Interviewer: The target is a BTB domain-containing protein from Tylenchina, possibly just one domain of it: MSEENNPPREATVSVLKDNGNKVILTISVPGLRRRRSIFKAFLNLFSKPSNPFRLSSNANFTTYTLTNGSLDFAVDVYESKDALREHSEIRQTYICKIDQFPTRINPEGATFELVEAASGNCYFLLTCIKLDNLHTNWKEFQNTHGTLDVAKI

The starting design is a 91-residue minibinder: SEEERHIAMLKSFPSYEDILRAFMEVGAEQYPESRPAEEELLEKFRRDPTQEGLAAGFREFMERFVTDEEERREIPEDIAELRRLLAARDS

The predicted pose of the binder on its target:
């Protein structure tokens, strides 16, 4: 175990789309790899996984909380999940903390996906349904304020 | 629930042979070198077309073609889960 892990870094959160009632966020966590278990893929043949803790083969979420106004997670990204488990060291911890969204959202209706881009890089897509202030555009909000967190303004 | 969805998915196939075919198709997306062995594995299953024969087919496919070490370590647990889900499907 490295006792001198890098200090946690912030995951990058961007608004991919806001259509008025629904917002889609991309959450970039460098180094993610998609879980490729063929057995798990078979079990989910007709559905997408909703549990972010099962989406990546080389990352472990140590915390994850989504409320109607906030997002808080920490994820450890490992160097490798190869044969020698004793050599699986944390490469980098990423955190995401948004204390107050620009609008309320329905956390029970939110979905997560792990998406692999054409470059081979992976990122999370978080889809949220807004519960109020439907005219507030999260993409415009982020562009204007540099953050999605009302508490940081 | 997640388990209920998996059981429903297994119930959607009319036979264990169709379940094995669907599994091998998923496996071939990642391990295309498995395709020449598909008929061999189906013939083995037909000689023992039981829950045990199906589990053996899954296990043999994974042991022969999966190269990811973490995934290989999960095979015994995956087979135990498959057996439990099949028992629930058939009850």
């Amino acid at each position: 175990m490295s006792e001198e892990n890098n200090p946690p870094r912030e995951a990058t959160v961007s608004v991919l789309k806001d259509n008025g009632n629904k917002v889609i966020l991309t959450i970039s966590v460098p180094g993610l790899r998609r879980r490729r278990s063929i057995f798990k893929a078979f079990l989910n043949l007709f559905s997408k996984p909703s549990n972010p803790f099962r989406l990546s083969s080389n990352a472990n979420f140590t915390t994850y909380t989504l409320t109607n106004g906030s997002l808080d997670f920490a994820v450890d990204v490992y160097e490798s999940k190869d044969a020698l488990r004793e050599h699986s060291e944390i490469r980098q911890t990423y955190i995401c903390k948004i204390d107050q969204f620009p609008t309320r959202i329905n956390p029970e209706g939110a979905t997560f996906e792990l998406v692999e881009a054409a470059s081979g890089n992976c990122y999370f897509l978080l889809t949220c349904i807004k519960l109020d202030n439907l005219h507030t555009n999260w993409k415009e909000f982020q562009n204007t304020h540099g953050t999605l967190d009302v508490a940081k303004i | 629930s997640e388990e209920e969805r998996h059981i429903a998915m297994l119930k959607s196939f009319p036979s264990y042979e169709d379940i094995l075919r669907a599994f091998m198709e998923v496996g071939a997306e990642q391990y295309p070198e498995s395709r020449p062995a598909e008929e061999e594995l189906l013939e083995k299953f037909r000689r023992d077309p039981t829950q045990e024969g199906l589990a053996a087919g899954f296990r043999e496919f994974m042991e022969r073609f999966v190269t990811d070490e973490e995934e290989r370590r999960e095979i015994p647990e995956d087979i135990a889960e498959l057996r439990r889900l099949l028992a629930a499907r058939d009850s």

Where do they meet?

Designer: At a short target helix, I38 to N44, and its flanking loops. Binder helices 1, 2, 4 and 5 surround the target's hydrophobic I38, F39, F42 and L43, while acidic residues on helix 5 face its R35, K40 and K81. Every structure and outcome here is computed, a model's view of the interface rather than a lab measurement. Each mutant is compared with the parent, meaning the best design so far.

Interviewer: Suppose F58Q and E71F go into the binder together. F58, on helix 4, lies against the target's F39 and F42. E71, on helix 5, touches S37 and hydrogen-bonds to the backbone of I38. What happens to binding?

Designer: It is predicted to weaken, so the parent stays. The mutant has no reliable placement on the target. Glutamine brings a polar group to an aromatic patch, and phenylalanine's ring cannot make glutamate's hydrogen bond, so either edit could be responsible.

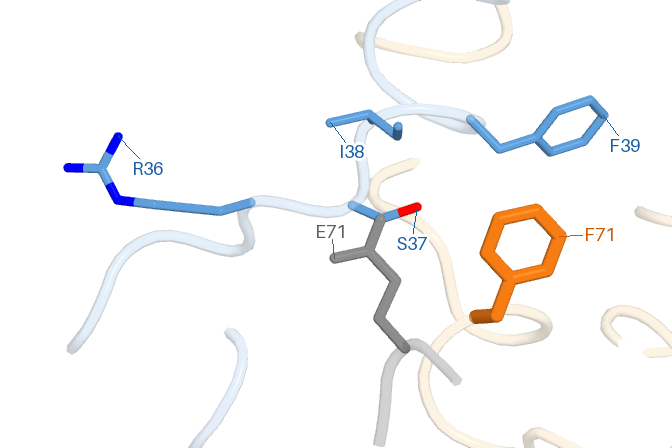
E71F near the target's R36, S37, I38 and F39, laid onto the parent's pose, with the old side chain gray, the new one orange and target residues blue. Dashes in these pictures mark polar contacts in a single prediction; only those that persist from model to model count as bonds in the text.

Interviewer: The binder's L82, on helix 5, rests against the target's F39. Could L82N cost some grip?

Designer: No, the predicted grip tightens, and this mutant becomes the parent. N82 still touches F39. Elsewhere, the binder's R5 gains hydrogen bonds to the target's N44 and the backbone of S47, and the binder's F13 reaches F42. The local contact doesn't explain the gain, but the binder may be seating itself a little differently.

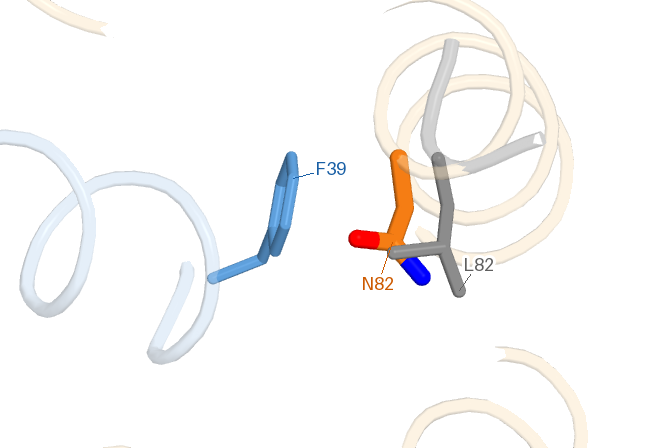
L82N beside the target's F39.

Interviewer: Explain what F58I with E71Q does. In the parent, F58 meets the target's F39 and F42, while E71 touches R36 and S37 and bonds to the I38 backbone.

Designer: The pair impairs predicted binding and is dropped. I58 has no consistent target contact, and Q71 keeps R36 and S37 but loses the backbone bond. The binder's R5 also loses its bonds to N44 and S47, although its M62 reaches I38 and its E74 pairs with K40. This mutant can't tell us which edit matters more.

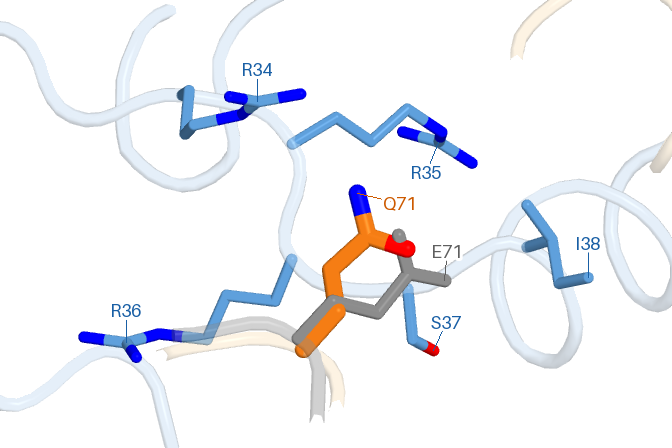
E71Q among the target's R34, R35, R36, S37 and I38, with the parent laid onto the mutant's pose.

Interviewer: Take E71M alone, replacing that same glutamate bonded to the target's I38 backbone. Is this mutant worse than the parent?

Designer: Yes, it is predicted to be worse, and the parent stands. M71 still touches R36 and S37, but the backbone bond is gone, and the target's N44 switches partners from the binder's R5 to H6. I38 begins the target helix, where backbone NH groups are exposed and welcome a carboxylate. I infer that E71 caps that helix, which methionine cannot do.

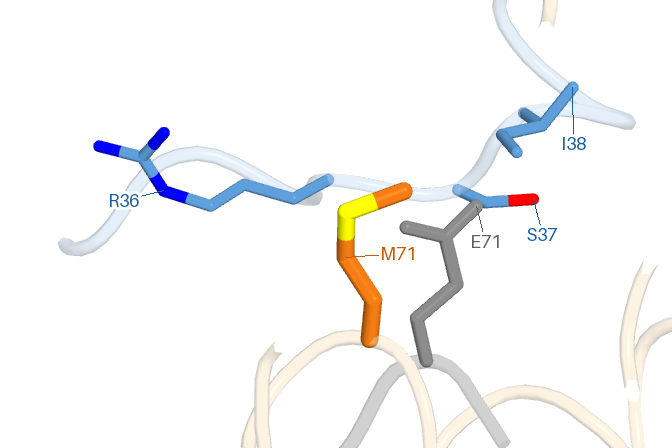
E71M beside the target's R36, S37 and I38.

Interviewer: Quick check on R59E with E81D. The binder's R59, on helix 4, has no regular target contact. E81, on helix 5, touches the target's F39 and forms a salt bridge with K40. Gain, loss or wash?

Designer: A predicted gain, and both edits carry forward. E59 also stays clear of the target, and the shorter D81 only grazes F39, without the bridge. The binder's E74 now pairs with K40, and its R5 reaches P49. A more negative binder may suit this basic stretch of target, but neither edit can take the credit alone.

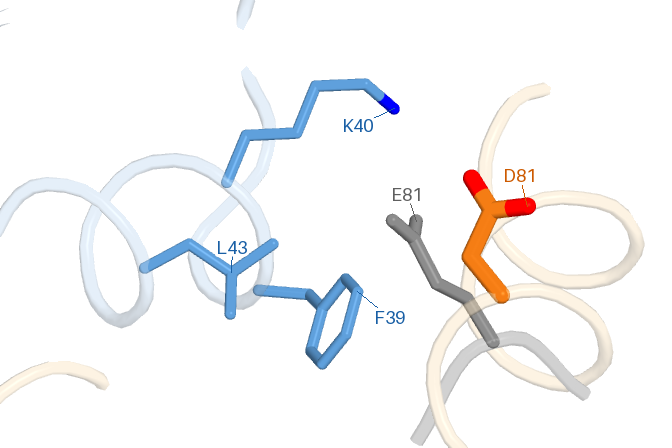
E81D near the target's F39, K40 and L43.

Interviewer: The binder's F23, on helix 2, contacts the target's I38, F39 and F42, and F61, on helix 4, contacts I38. Which better describes F23L with F61L, a stronger binder or a weaker one?

Designer: A weaker one, by prediction, so neither edit is kept. L61 still meets I38, but L23 reaches only F42. The binder's V26 and M62 move against I38 and its Q30 bonds to the S37 backbone, while its E2 loses P49 and S50. Leucines may fill the space around the target helix less well than the larger rings.

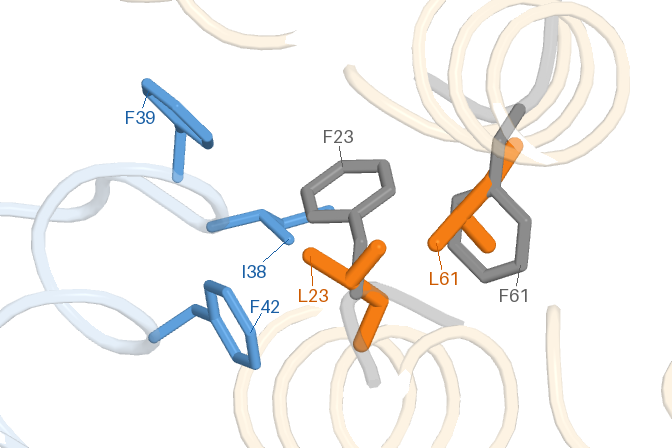
F23L and F61L around the target's I38, F39 and F42.

Interviewer: On binder helix 1, E2 touches the target's P49 and hydrogen-bonds to S50. R5 bonds to N44 and S47 and also touches P49. Suppose we introduce E2Q and R5G. What happens?

Designer: Binding would probably weaken, and we keep the parent. Q2 gives up S50, bonding to N44 and lying against K48 and P49, while G5 only brushes S47. The binder's M9 loses L45, and its F13 and I19 lose F42. Glycine removes arginine's hydrogen-bonding reach and tends to loosen helices, which could explain this, though E2Q may contribute.

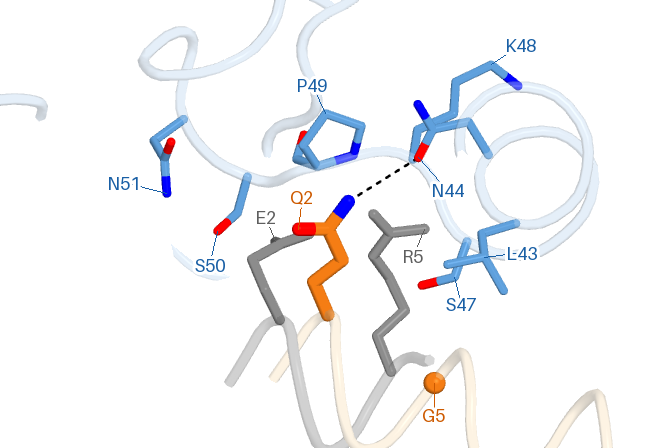
E2Q and R5G near the target's L43, N44 and S47 through N51.

Interviewer: The binder's D78, on helix 5, hydrogen-bonds to the target's S37, touches F39 and forms a salt bridge with K40. N82 also touches F39. Could D78K with N82L cost some grip?

Designer: Yes, the predicted grip loosens sharply, and both edits are discarded. No dependable bound arrangement emerges. Lysine at 78 would put a positive charge where an acid paired with K40, making it the likelier cause. However, N82L also undoes an earlier gain.

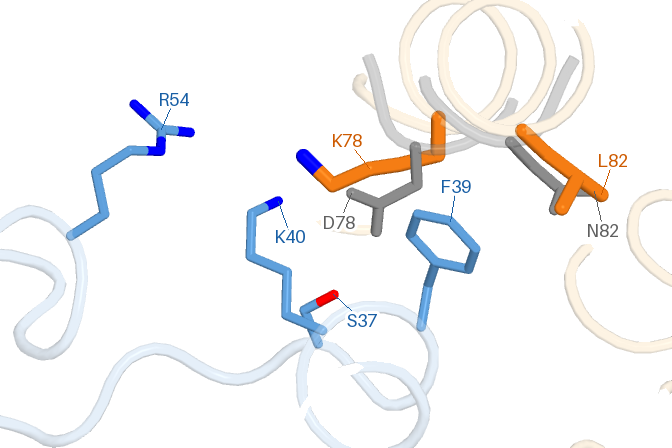
D78K and N82L near the target's S37, F39, K40 and R54, laid onto the parent's pose.

Interviewer: Explain what F23M with R73G does. The binder's F23 spans the target's I38, F39 and F42, while R73, on helix 5, only skims the target's R85.

Designer: They severely impair predicted binding, so the parent is unchanged. The model can't place this mutant with confidence. Methionine lacks the broad ring, as leucine did, and glycine may destabilize helix 5. Both mutants that replace F23 carry a second edit, so the case for phenylalanine is only suggestive.

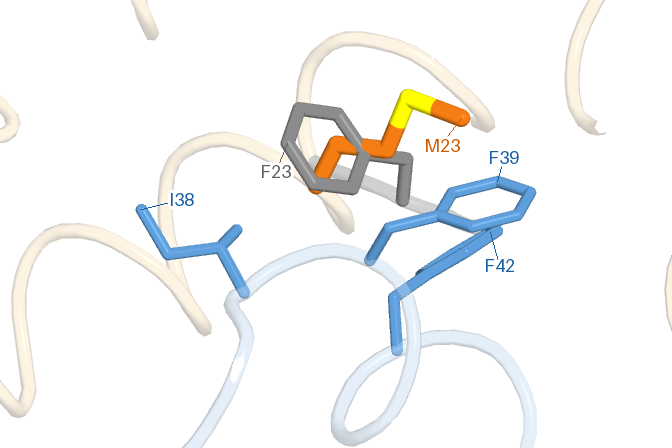
F23M beside the target's I38, F39 and F42.

Interviewer: The binder's Q30, on helix 2, touches the target's I38. E74, on helix 5, forms salt bridges with R35 and K40. Is the mutant with Q30R and E74G worse than the parent?

Designer: No, it is predicted to be better, and it becomes the parent. R30 lies against I38 and R36, despite sharing R36's positive charge, and G74 has no lasting target contact. The binder's D81 picks up K40, while its D68 loses a bridge to R36 and its R5 loses P49. Arginine's long side chain may add useful packing, but these contacts don't clearly explain the gain or say which edit supplies it.

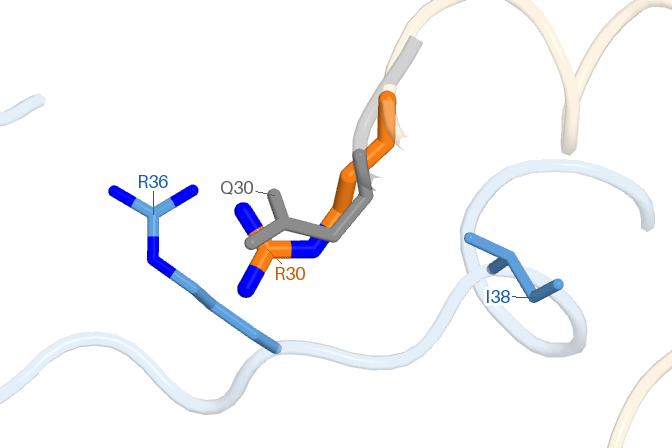
Q30R beside the target's R36 and I38.

Interviewer: In this parent, the binder's E71 still touches the target's R36 and S37 and bonds to the I38 backbone. E71Q alone: gain, loss or wash?

Designer: A large predicted loss, so glutamate stays. Q71 bonds to the backbone of R36 instead and leaves S37, and the binder's distant E2 loses P49 and S50. Glutamine has nearly glutamate's shape, so the charge probably matters, both for capping the helix and for sitting beside the target's arginines. That fits phenylalanine and methionine too.

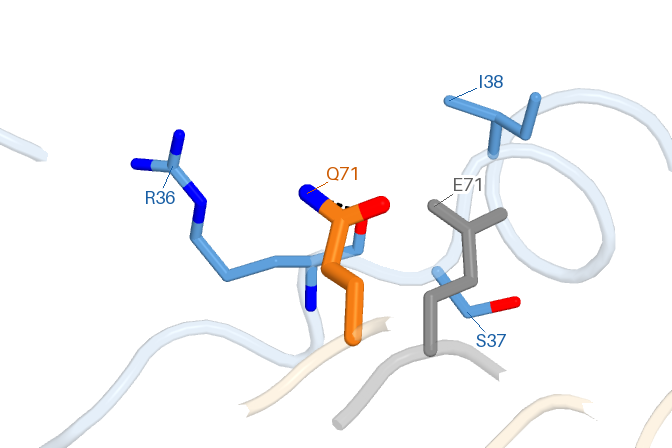
E71Q beside the target's R36, S37 and I38.

Interviewer: Now F58V alone, replacing the binder ring that meets the target's F39 and F42. Is that a stronger binder or a weaker one?

Designer: Neither. Predicted binding is about the same, and the parent is retained. V58 makes no sustained target contact, and the binder's H6 gains a bond to N44. The ring appears dispensable here, which suggests the E71 edits account for much of the loss in the earlier F58 mutants, although their parents differed.

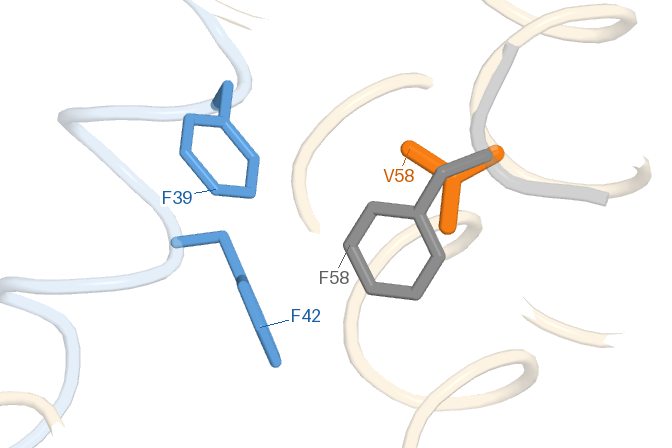
F58V near the target's F39 and F42.

Interviewer: Suppose we combine E2Q and V26E. The binder's E2 touches the target's P49 and bonds to both the side chain and backbone of S50. V26, on helix 2, sits against A41, F42 and L45. What happens?

Designer: Binding is expected to weaken, so neither edit goes forward. Q2 keeps P49 and the S50 backbone but loses the side-chain bond. E26 keeps A41 and F42 but loses L45. The binder's R5 shifts from N44 and S47 to S50, and its H6 takes N44. A carboxylate on a hydrophobic face is plausibly costly, but E2Q could share the blame.

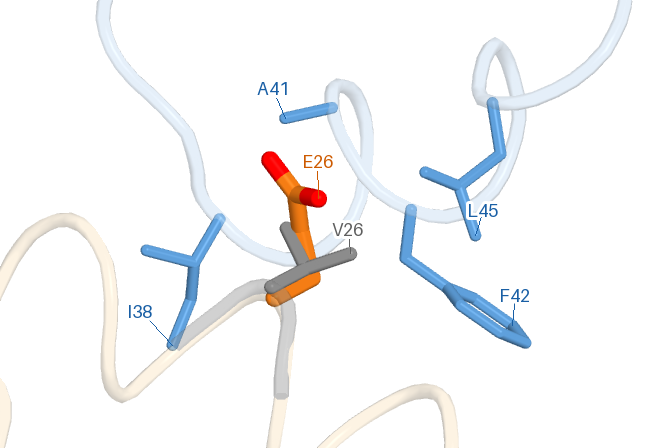
V26E near the target's I38, A41, F42 and L45.

Interviewer: Could D78L alone cost some grip? That binder aspartate engages the target's S37, F39 and K40.

Designer: Yes, a great deal in the prediction, and D78 stays. The mutant finds no trustworthy position on the target. Leucine might suit F39, but it can neither hydrogen-bond to S37 nor pair with K40. Together with the lysine mutant, this suggests the position needs its acid.

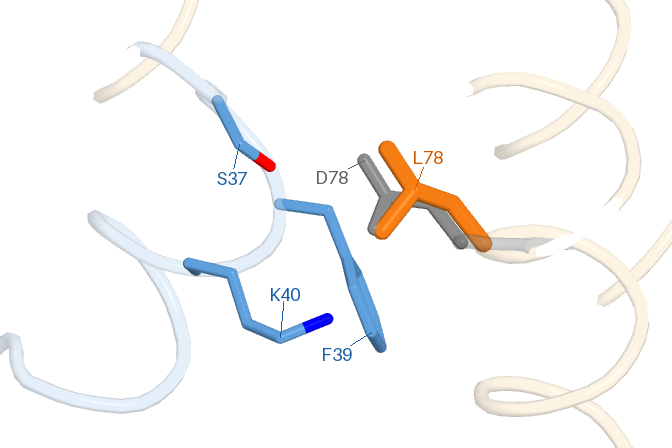
D78L near the target's S37, F39 and K40, laid onto the parent's pose.

Interviewer: Explain what A22N does. The binder's A22, on helix 2, touches the target's F42.

Designer: It leaves predicted binding essentially unchanged, so the parent remains. N22 makes only glancing contact with F42 and L45. The position probably lies at the rim of the patch, where a small polar side chain is tolerated.

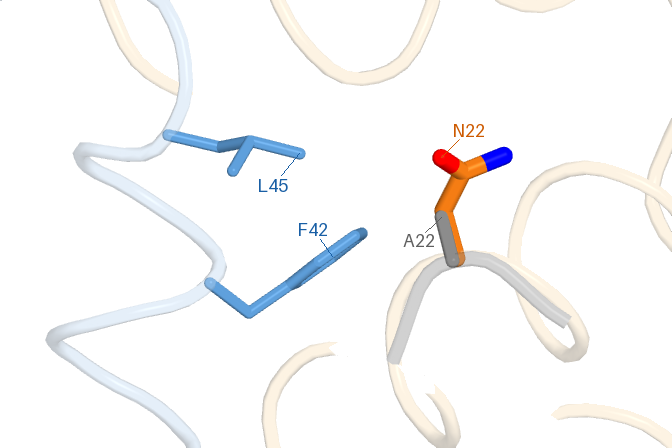
A22N near the target's F42 and L45.

Interviewer: Which design comes out best overall?

Designer: The one carrying Q30R, R59E, E74G, E81D and L82N. It is predicted to bind far better than the start, with a confidently modelled interface. Its sequence is: SEEERHIAMLKSFPSYEDILRAFMEVGAERYPESRPAEEELLEKFRRDPTQEGLAAGFEEFMERFVTDEEERRGIPEDIADNRRLLAARDS

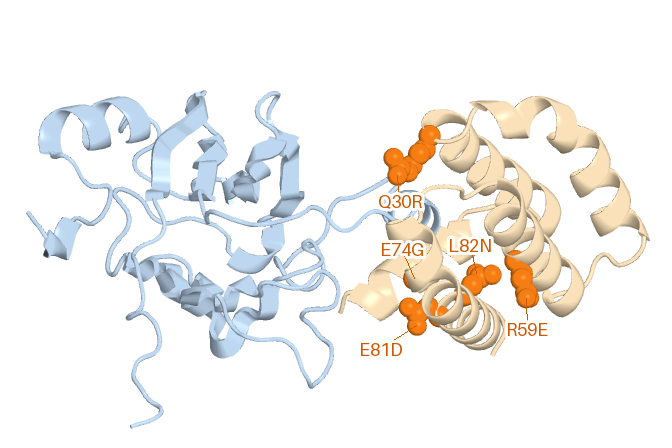
The whole final complex, with the target pale blue, the binder pale orange and side chains that differ from the start as orange spheres.

Interviewer: So what does this target want from a binder?

Designer: The predictions favor a hydrophobic cradle for the target's I38, F39, F42 and L43, built from binder residues such as M9, F13, F23, V26, F61 and L85. The clearest requirements are two binder acids: E71 at the I38 backbone, and D78 at S37 and K40. Replacing either one alone costs predicted binding.

Paired edits more tentatively favor rings at binder positions 23 and 61, a nonpolar residue at 26, and E2 and R5 to hydrogen-bond along the target's N44 to S50. Asparagine is preferred to leucine at 82, while 22 and 58 allow some variation. Avoid neutralizing or reversing the two acids, and be wary of shrinking F23 or putting charge against F42. Not every salt bridge needs preserving, since the best design does without those of E74.